# Designing an antibody Fv against bacterial arsenate reductase

The binder covers a patch of arsenate reductase (glutaredoxin) where arginine-rich loops run alongside an exposed helix. Every structure and outcome here reflects how a prediction model sees the interface, and none comes from an experiment.

Target sequence: MPTIEIIHNPRCSKSRAALELLNKKGLSPEVTEYMKNPLSAAQLEQISHKLGLKPSQFVRQGEYSKLGIEIAGSEEGILKQMVEYPILIERPIVIKGDKARLGRPTESILEII

Starting design: VH: EVQLQQSGPGLVKPSQTLSLTCAISGDSISSKRSAWNWIRQSPSRGLEWLGRTDYFELWLNDYAVSVKSRITINPDTSKNQFSLQLNSVTPEDTAVYYCAREFSEDEDDGDFLGLDVWGQGTMVTVSS VL: QAVVTQPASVSGSPGQSITISCTGTSSDVRYLDFVSWYQQHPGKAPKLIIYEVTERASGISYRFSGSKSGNTASLTISGLQAEDEANYYCSSQLSDISFGGGTKVTVL

Predicted complex (target, then binder):
Amino acid sequence: MPTIEIIHNPRCSKSRAALELLNKKGLSPEVTEYMKNPLSAAQLEQISHKLGLKPSQFVRQGEYSKLGIEIAGSEEGILKQMVEYPILIERPIVIKGDKARLGRPTESILEII
Amino acid sequence: EVQLQQSGPGLVKPSQTLSLTCAISGDSISSKRSAWNWIRQSPSRGLEWLGRTDYFELWLNDYAVSVKSRITINPDTSKNQFSLQLNSVTPEDTAVYYCAREFSEDEDDGDFLGLDVWGQGTMVTVSS
Amino acid sequence: QAVVTQPASVSGSPGQSITISCTGTSSDVRYLDFVSWYQQHPGKAPKLIIYEVTERASGISYRFSGSKSGNTASLTISGLQAEDEANYYCSSQLSDISFGGGTKVTVL
Repeated sequence: MPTIEIIHNPRCSKSRAALELLNKKGLSPEVTEYMKNPLSAAQLEQISHKLGLKPSQFVRQGEYSKLGIEIAGSEEGILKQMVEYPILIERPIVIKGDKARLGRPTESILEII
Repeated sequence: EVQLQQSGPGLVKPSQTLSLTCAISGDSISSKRSAWNWIRQSPSRGLEWLGRTDYFELWLNDYAVSVKSRITINPDTSKNQFSLQLNSVTPEDTAVYYCAREFSEDEDDGDFLGLDVWGQGTMVTVSS
Repeated sequence: QAVVTQPASVSGSPGQSITISCTGTSSDVRYLDFVSWYQQHPGKAPKLIIYEVTERASGISYRFSGSKSGNTASLTISGLQAEDEANYYCSSQLSDISFGGGTKVTVL
């Protein structure tokens, strides 16, 4: 029985909206606050696969200027930057089994639950 | 200019419900760039965040663990205001209570950055 | 438990620079990635000075600056003035909002 997991940032309204939607459906998601407990490269690779998205397609490009760094020129480089700077990871991400969805818009998570 | 005006009684008896209201002018309670917070301050505990409500596709609530079993924050869109209800108060709930706006610079990105507009404060004493 | 701690007081003379520290209680320095600073004069509500460690809030003097290094965020007030005498609070917003205990700034 696959556990539902949410990759969550409580500072983000869309992340909180997704968690609330899962709770209102009576689901008990495992909550991973990735800013506090960072994801490994292996975890991010699995998430990329489950999303069907390359790192460049779920990186928060707008955060690079605040960090004073440039986006890497390769997908592997972007993934490494996400490991070092978790703020770069788009959120929320809802995971069920071998599938995942970005909660953007929030209702997109309904496609896999 | 965004302004927050608080109202509510300053004296509450133990075991009763503390109830305060915060009226918003210059912003909409359903703004995607704003979250609406209650904070309290006492000499013994300092500043203490109690919780927030905000609208993003649906109404959301977050409450501090210390008060989660006793607190309710309710938006009222028709009056453009939000309320605090704190049940079963004790003298340890005596404090100045503030409402405050938490702002975001991006409707789609949703991160809240700080408490940039505060109400005037309401001194609430819990005493028999 | 407190997420951040602050010294109880700091003093300086007019025209000097002072620095107020905000130290994480956990070894996880990421609690300091989202530090805000608030100024509070007696009888008044707190006022946002700095958010996201270094960003000045609207209308805040360039005499106020924020920084962090390791497990400590800092608020620096340059050109200290009498009206800077107040309590200053840092907050961490990595998860819930958590305030430090406050620092009383005295202008000598």

Binder residues are marked heavy or light, and all others belong to the target. Numbering is sequential along each chain and follows no antibody scheme. Each round mutates the baseline, the best design so far, which is replaced only when a variant outscores it.

## Round 1

Heavy Glu57Leu replaces a residue that hydrogen-bonds to Thr106 near target Glu107. Light Ser95Lys replaces one that grazes Pro10 and Glu33.

The pair scores below the baseline. No reliable pose emerges, so the lost hydrogen bond is only a possible cause.

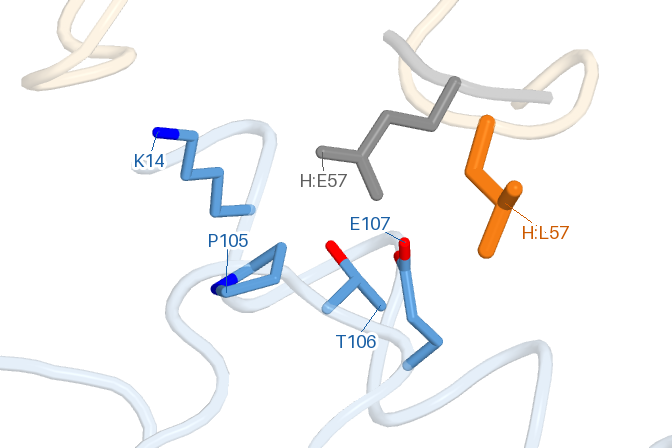
Heavy Glu57Leu near Thr106 and target Glu107, with the old side chain gray, the new one orange and target residues blue. The close-ups each come from a single predicted structure, whose polar contacts are dashed; the description keeps to bonds found in a majority of the models.

## Round 2

The mutations are heavy Phe112Pro, light Phe34Tyr and light Leu94Ile. Heavy Phe112 bonds backbone to backbone with Arg11, light Phe34 rests against Arg11, Met35 and Ile87, and light Leu94 against Met35 and Lys36.

Together they are predicted to impair binding, and the pose is uncertain. Proline, which stiffens the backbone and lacks an amide hydrogen, may disturb the pairing with Arg11.

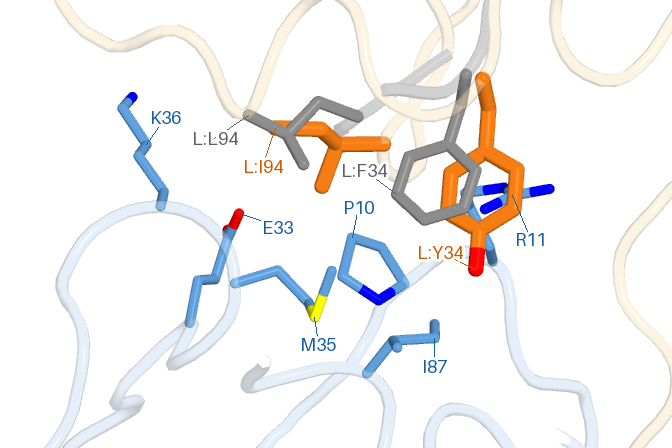
Light Leu94Ile and Phe34Tyr, overlaid on the earlier pose near Arg11, Met35 and Lys36.

## Round 3

Heavy Phe112Tyr, at the backbone link to Arg11, joins light Leu94Ile, at the contact with Met35 and Lys36.

This variant comes out ahead in the prediction and becomes the baseline. Both positions keep their contacts. Elsewhere, heavy Asp111 gains a hydrogen bond to Asn9, while the losses include heavy Asp54's bond to Ser13. The contacts do not clearly explain the gain, but light Ile94 now seems an unlikely cause of round 2's drop.

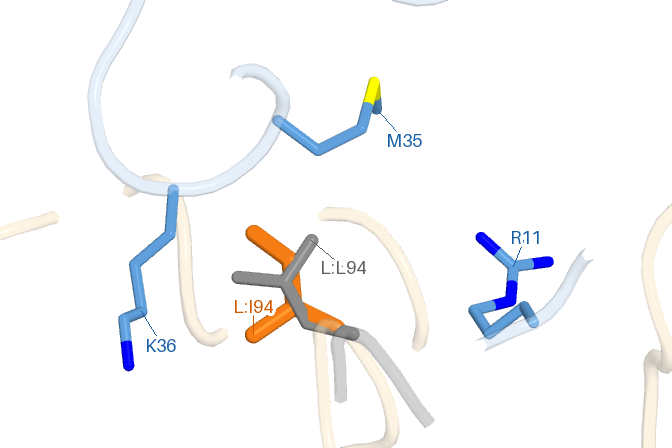
Light Leu94Ile beside Arg11, Met35 and Lys36.

## Round 4

This round combines heavy Phe56Trp, Glu57Gly and Asp111Tyr. Heavy Phe56 lies against Ser13 and Lys14, heavy Glu57 bonds to Thr106, and heavy Asp111 bonds to Asn9 and forms salt bridges with Arg11 and Arg91.

The set is predicted to diminish binding. The tryptophan hydrogen-bonds to Ser13, but the glycine makes no lasting contact and the tyrosine merely leans on Arg11. Losing the salt bridges plausibly outweighs the new bond.

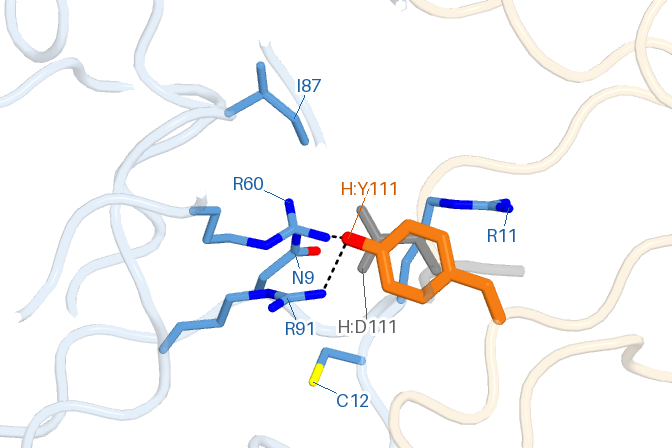
Heavy Asp111Tyr among Asn9, Arg11, Arg60 and Arg91.

## Round 5

Heavy Phe56Leu and Asp111Trp alter the same contacts with Ser13, Lys14 and the arginines. Light Asp28Trp changes a residue that only brushes Lys36.

The variant scores far below the baseline and cannot be placed reliably. A bulky, neutral ring is probably a poor substitute for an acid between arginines.

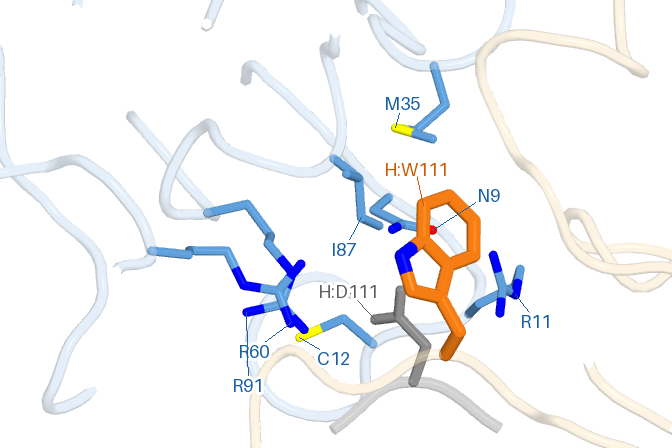
Heavy Asp111Trp, overlaid on the earlier pose near Arg11, Arg60 and Arg91.

## Round 6

Heavy Arg52Tyr removes a positive charge near Arg16. Heavy Asp109Ser removes an acid that pairs with Arg60, Arg91 and Arg104.

In the prediction this design comes out behind, with no dependable pose. Any relief of repulsion is likely outweighed by serine's inability to form salt bridges.

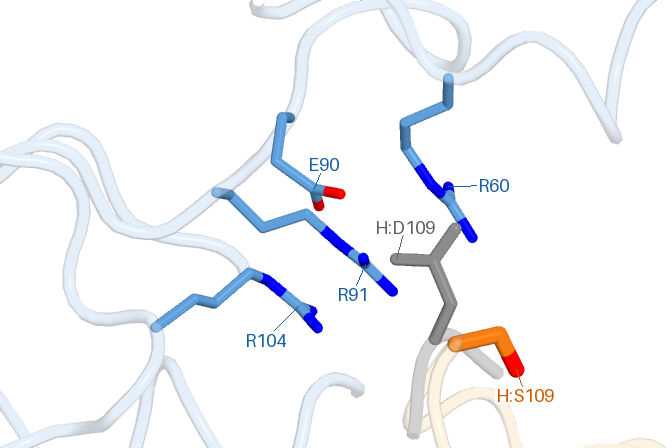
Heavy Asp109Ser with Arg60, Glu90, Arg91 and Arg104.

## Round 7

Heavy Leu113Tyr changes a residue at the fringe of Arg11, and light Ser95Met changes one that now hydrogen-bonds to Glu33.

The pair is predicted to be severely damaging, leaving the pose unresolved. Methionine lacks serine's hydroxyl, and either larger side chain might crowd its loop.

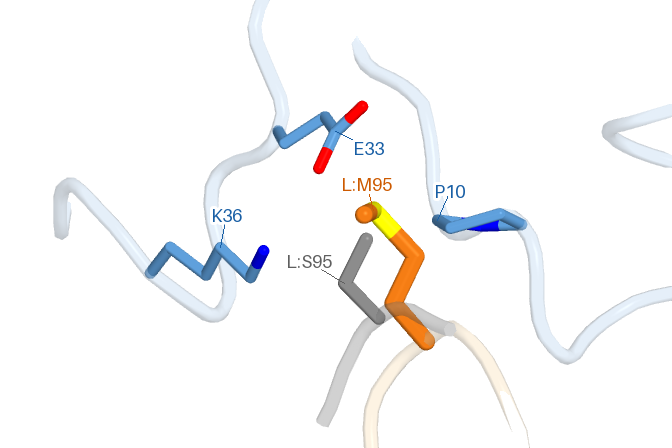
Light Ser95Met near Pro10, Glu33 and Lys36.

## Round 8

Heavy Tyr112Glu and light Phe34Glu turn two aromatics into acids. The tyrosine makes backbone bonds with Arg11, and the phenylalanine touches Arg11, Met35 and Ile87.

The result falls far behind in the prediction, without a trustworthy pose. Despite Arg11's charge, its surroundings may need nonpolar cover that glutamates cannot give.

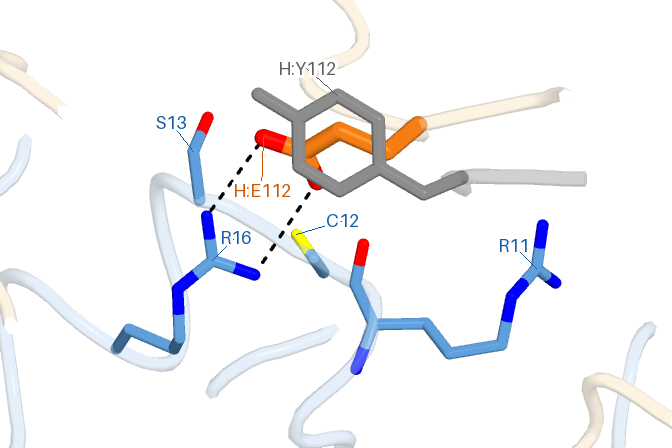
Heavy Tyr112Glu near Arg11, Cys12, Ser13 and Arg16.

## Round 9

Heavy Asp54Tyr replaces a salt-bridge partner of Arg16, while light Gln93Val replaces a marginal contact with Arg11.

These mutations are predicted to impair binding sharply. The pose is unclear, but the missing acid beside Arg16 is a reasonable suspect.

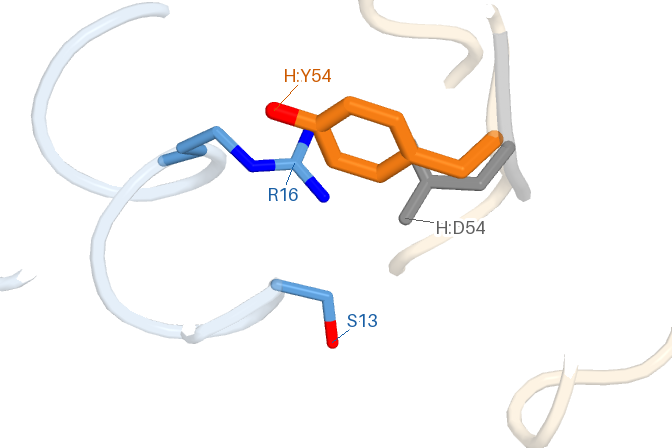
Heavy Asp54Tyr, overlaid on the earlier pose beside Ser13 and Arg16.

## Round 10

Heavy Asp111Gly and Tyr112Trp alter neighbours. The aspartate engages Asn9, Arg11 and Arg91, and the tyrosine pairs with Arg11's backbone.

The variant scores far below the baseline and has no settled pose. Glycine gives up the charge and may loosen the loop, though tryptophan's bulk could also contribute.

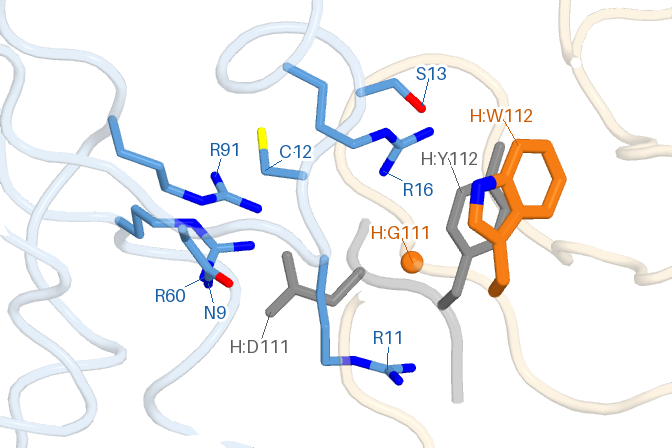
Heavy Asp111Gly and Tyr112Trp around Asn9, Arg11, Ser13 and Arg91.

## Round 11

Heavy Lys32Arg changes a residue with no consistent target contact. Heavy Phe56Glu changes the ring lying on Ser13 and Lys14.

The pair is predicted to improve binding and is carried forward. The glutamate keeps that packing, reaches Ala17, hydrogen-bonds to Ser13 and forms a salt bridge with Lys14. It is the likelier contributor, since the new arginine brings a like charge near Lys14.

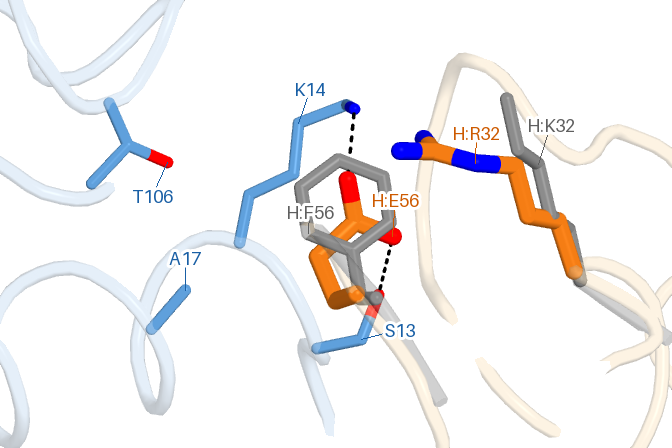
Heavy Phe56Glu and Lys32Arg with Ser13, Lys14 and Ala17.

## Round 12

Heavy Leu58Phe, Glu107Pro and Tyr112Ile come together. The leucine touches Ala17, Glu20 and Lys24, the glutamate grazes Lys14, and the tyrosine contacts Ser13 and makes a backbone bond to Arg11.

The trio scores above the baseline and replaces it. The phenylalanine covers Ala17, Glu20 and Leu21, while the proline still only grazes Lys14. The isoleucine packs against Arg11 and pairs with its backbone. Salt bridges also form from heavy Asp62 to Arg16 and from light Glu52 to Arg11. Better nonpolar fit may explain the gain, though no mutation is tested alone.

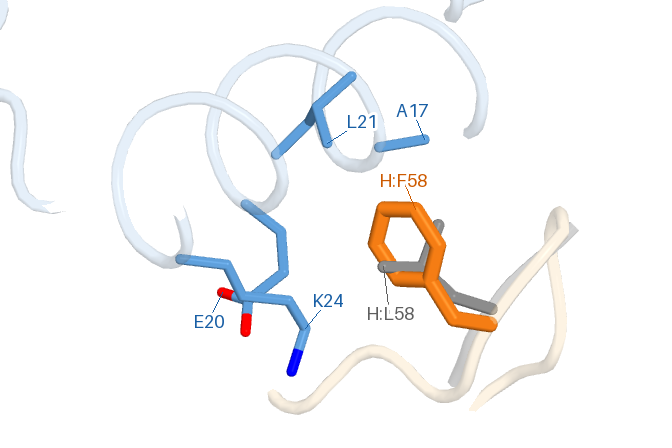
Heavy Leu58Phe against Ala17, Glu20, Leu21 and Lys24.

## Round 13

The mutations are heavy Arg32Lys, Asp54Trp and Leu113Asn. The old residues respectively sit near Lys14, form a salt bridge with Arg16 and brush Arg11.

Binding is predicted to diminish greatly, and no firm pose results. As in round 9, a ring displaces heavy Asp54, suggesting that this acid matters.

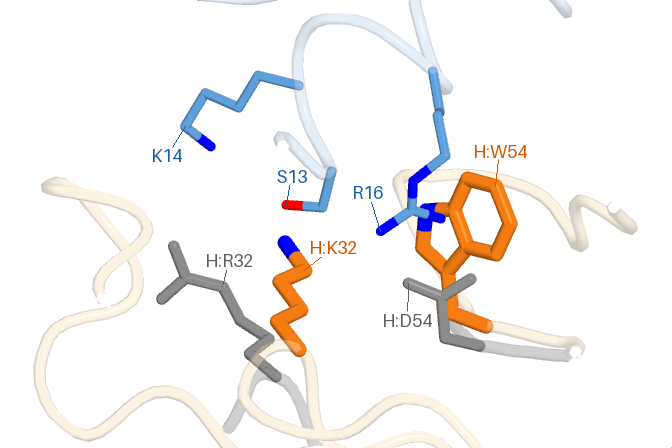
Heavy Asp54Trp and Arg32Lys, overlaid on the earlier pose near Ser13, Lys14 and Arg16.

## Round 14

Heavy Glu57Thr changes the partner of Thr106. Heavy Asp111Tyr changes an acid that now bridges Arg11, Arg60 and Arg91.

The design comes out far behind in the prediction, its placement uncertain. Lost charge pairing at heavy 111 is again the likely reason.

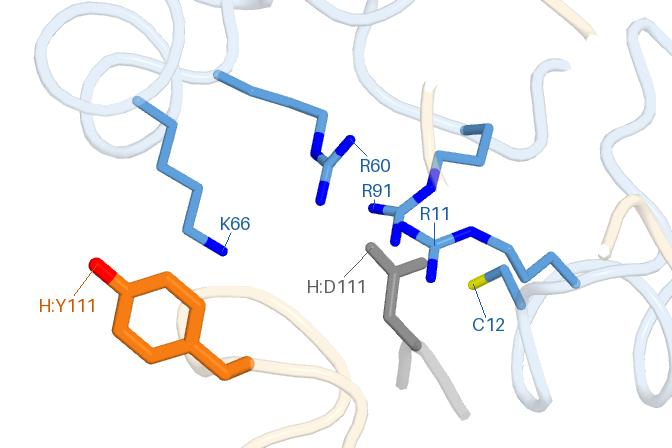
Heavy Asp111Tyr, overlaid on the earlier pose among Arg11, Arg60 and Arg91.

## Round 15

Heavy Arg52Ser removes the like charge near Arg16. Heavy Gly110Asn adds a side chain where the backbone hydrogen-bonds to Ser13.

This pair is predicted to be highly damaging. The serine has no stable contact, and the asparagine only skims Arg11, Ser13 and Arg91. Heavy Glu56 also loses its bond to Ser13, and heavy Asp62 its bridge to Arg16. Glycine probably permits a close approach that asparagine obstructs.

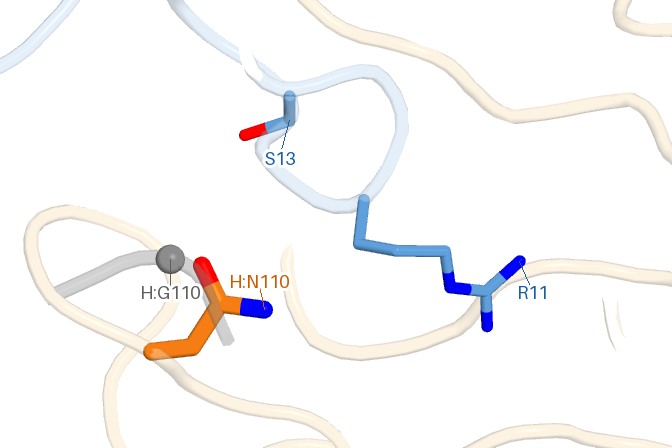
Heavy Gly110Asn near Arg11 and Ser13, with the old binder overlaid on the new pose.

## Round 16

Heavy Ile112Thr accompanies light Arg30Leu and Phe34Tyr. The isoleucine packs and bonds with Arg11, the arginine bonds to Glu84's backbone, and the phenylalanine touches Arg11, Met35 and Ile87.

The mutations are predicted to be tolerated, scoring about level, and the baseline stays. The threonine keeps a backbone bond to Arg11, the tyrosine packs only against Arg11, and the leucine meets Met35 and Lys36. New packing may offset the losses, which include salt bridges from heavy Asp54 to Arg16 and heavy Asp111 to Arg11.

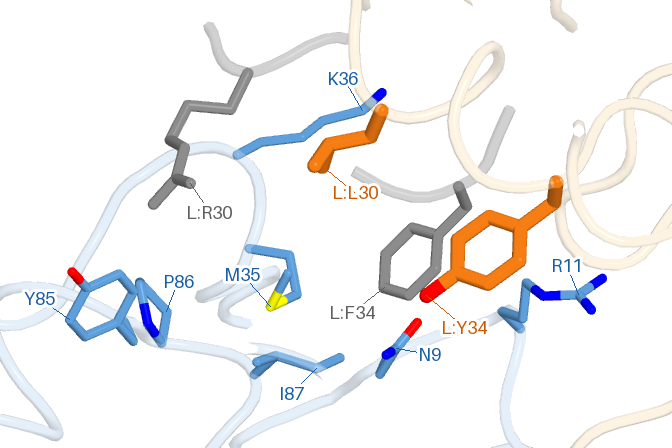
Light Phe34Tyr and Arg30Leu near Arg11, Met35, Lys36 and Ile87.

## Round 17

Heavy Asp108Asn neutralizes a residue that makes a backbone hydrogen bond to Arg104. Light Asp96Tyr replaces an acid with no regular target contact.

The pair is predicted to boost binding substantially and is kept. The asparagine retains the bond and the tyrosine settles against Pro10. Light Val29 gains contact with Lys36, while light Glu52 loses its bridge to Arg11. Aromatic packing on proline and the removal of two acids lacking salt bridges could both help.

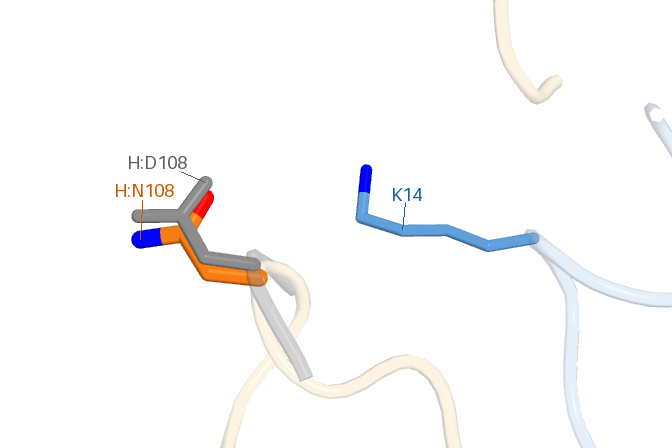
Heavy Asp108Asn near Lys14.

## The final design

The round 17 design is the best overall, scoring far above the start with a confidently predicted interface. It carries heavy Lys32Arg, Phe56Glu, Leu58Phe, Glu107Pro, Asp108Asn and Phe112Ile, plus light Leu94Ile and Asp96Tyr.

Final sequence: VH: EVQLQQSGPGLVKPSQTLSLTCAISGDSISSRRSAWNWIRQSPSRGLEWLGRTDYEEFWLNDYAVSVKSRITINPDTSKNQFSLQLNSVTPEDTAVYYCAREFSEDPNDGDILGLDVWGQGTMVTVSS VL: QAVVTQPASVSGSPGQSITISCTGTSSDVRYLDFVSWYQQHPGKAPKLIIYEVTERASGISYRFSGSKSGNTASLTISGLQAEDEANYYCSSQISYISFGGGTKVTVL

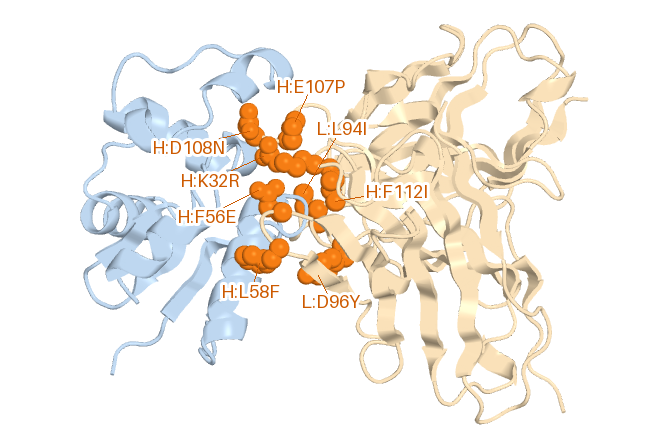
The final complex, with the target pale blue, the binder pale orange and side chains that differ from the start as orange spheres.

## What this target wants

The predictions favor acids that meet the target's basic residues directly: heavy Asp109 at Arg60 and Arg91, heavy Asp111 at those two and Arg11, heavy Asp54 and Asp62 at Arg16, and heavy Glu56 at Lys14. They also favor close backbone pairing with Ser13 and Arg11, through glycine at heavy 110 and a hydrophobic residue such as isoleucine at heavy 112.

Around this charged centre, the favored designs offer nonpolar surface: heavy Phe58 on the helix at Ala17 and Leu21, an aromatic at light 34 on Arg11, light Ile94 on Met35 and light Tyr96 on Pro10.

Because mutations always come in groups, single-position lessons remain inferences. The predictions argue against removing the acids at heavy 54, 109 or 111, enlarging heavy Gly110 or light Ser95, putting proline at heavy 112, or making heavy 112 and light 34 both acidic.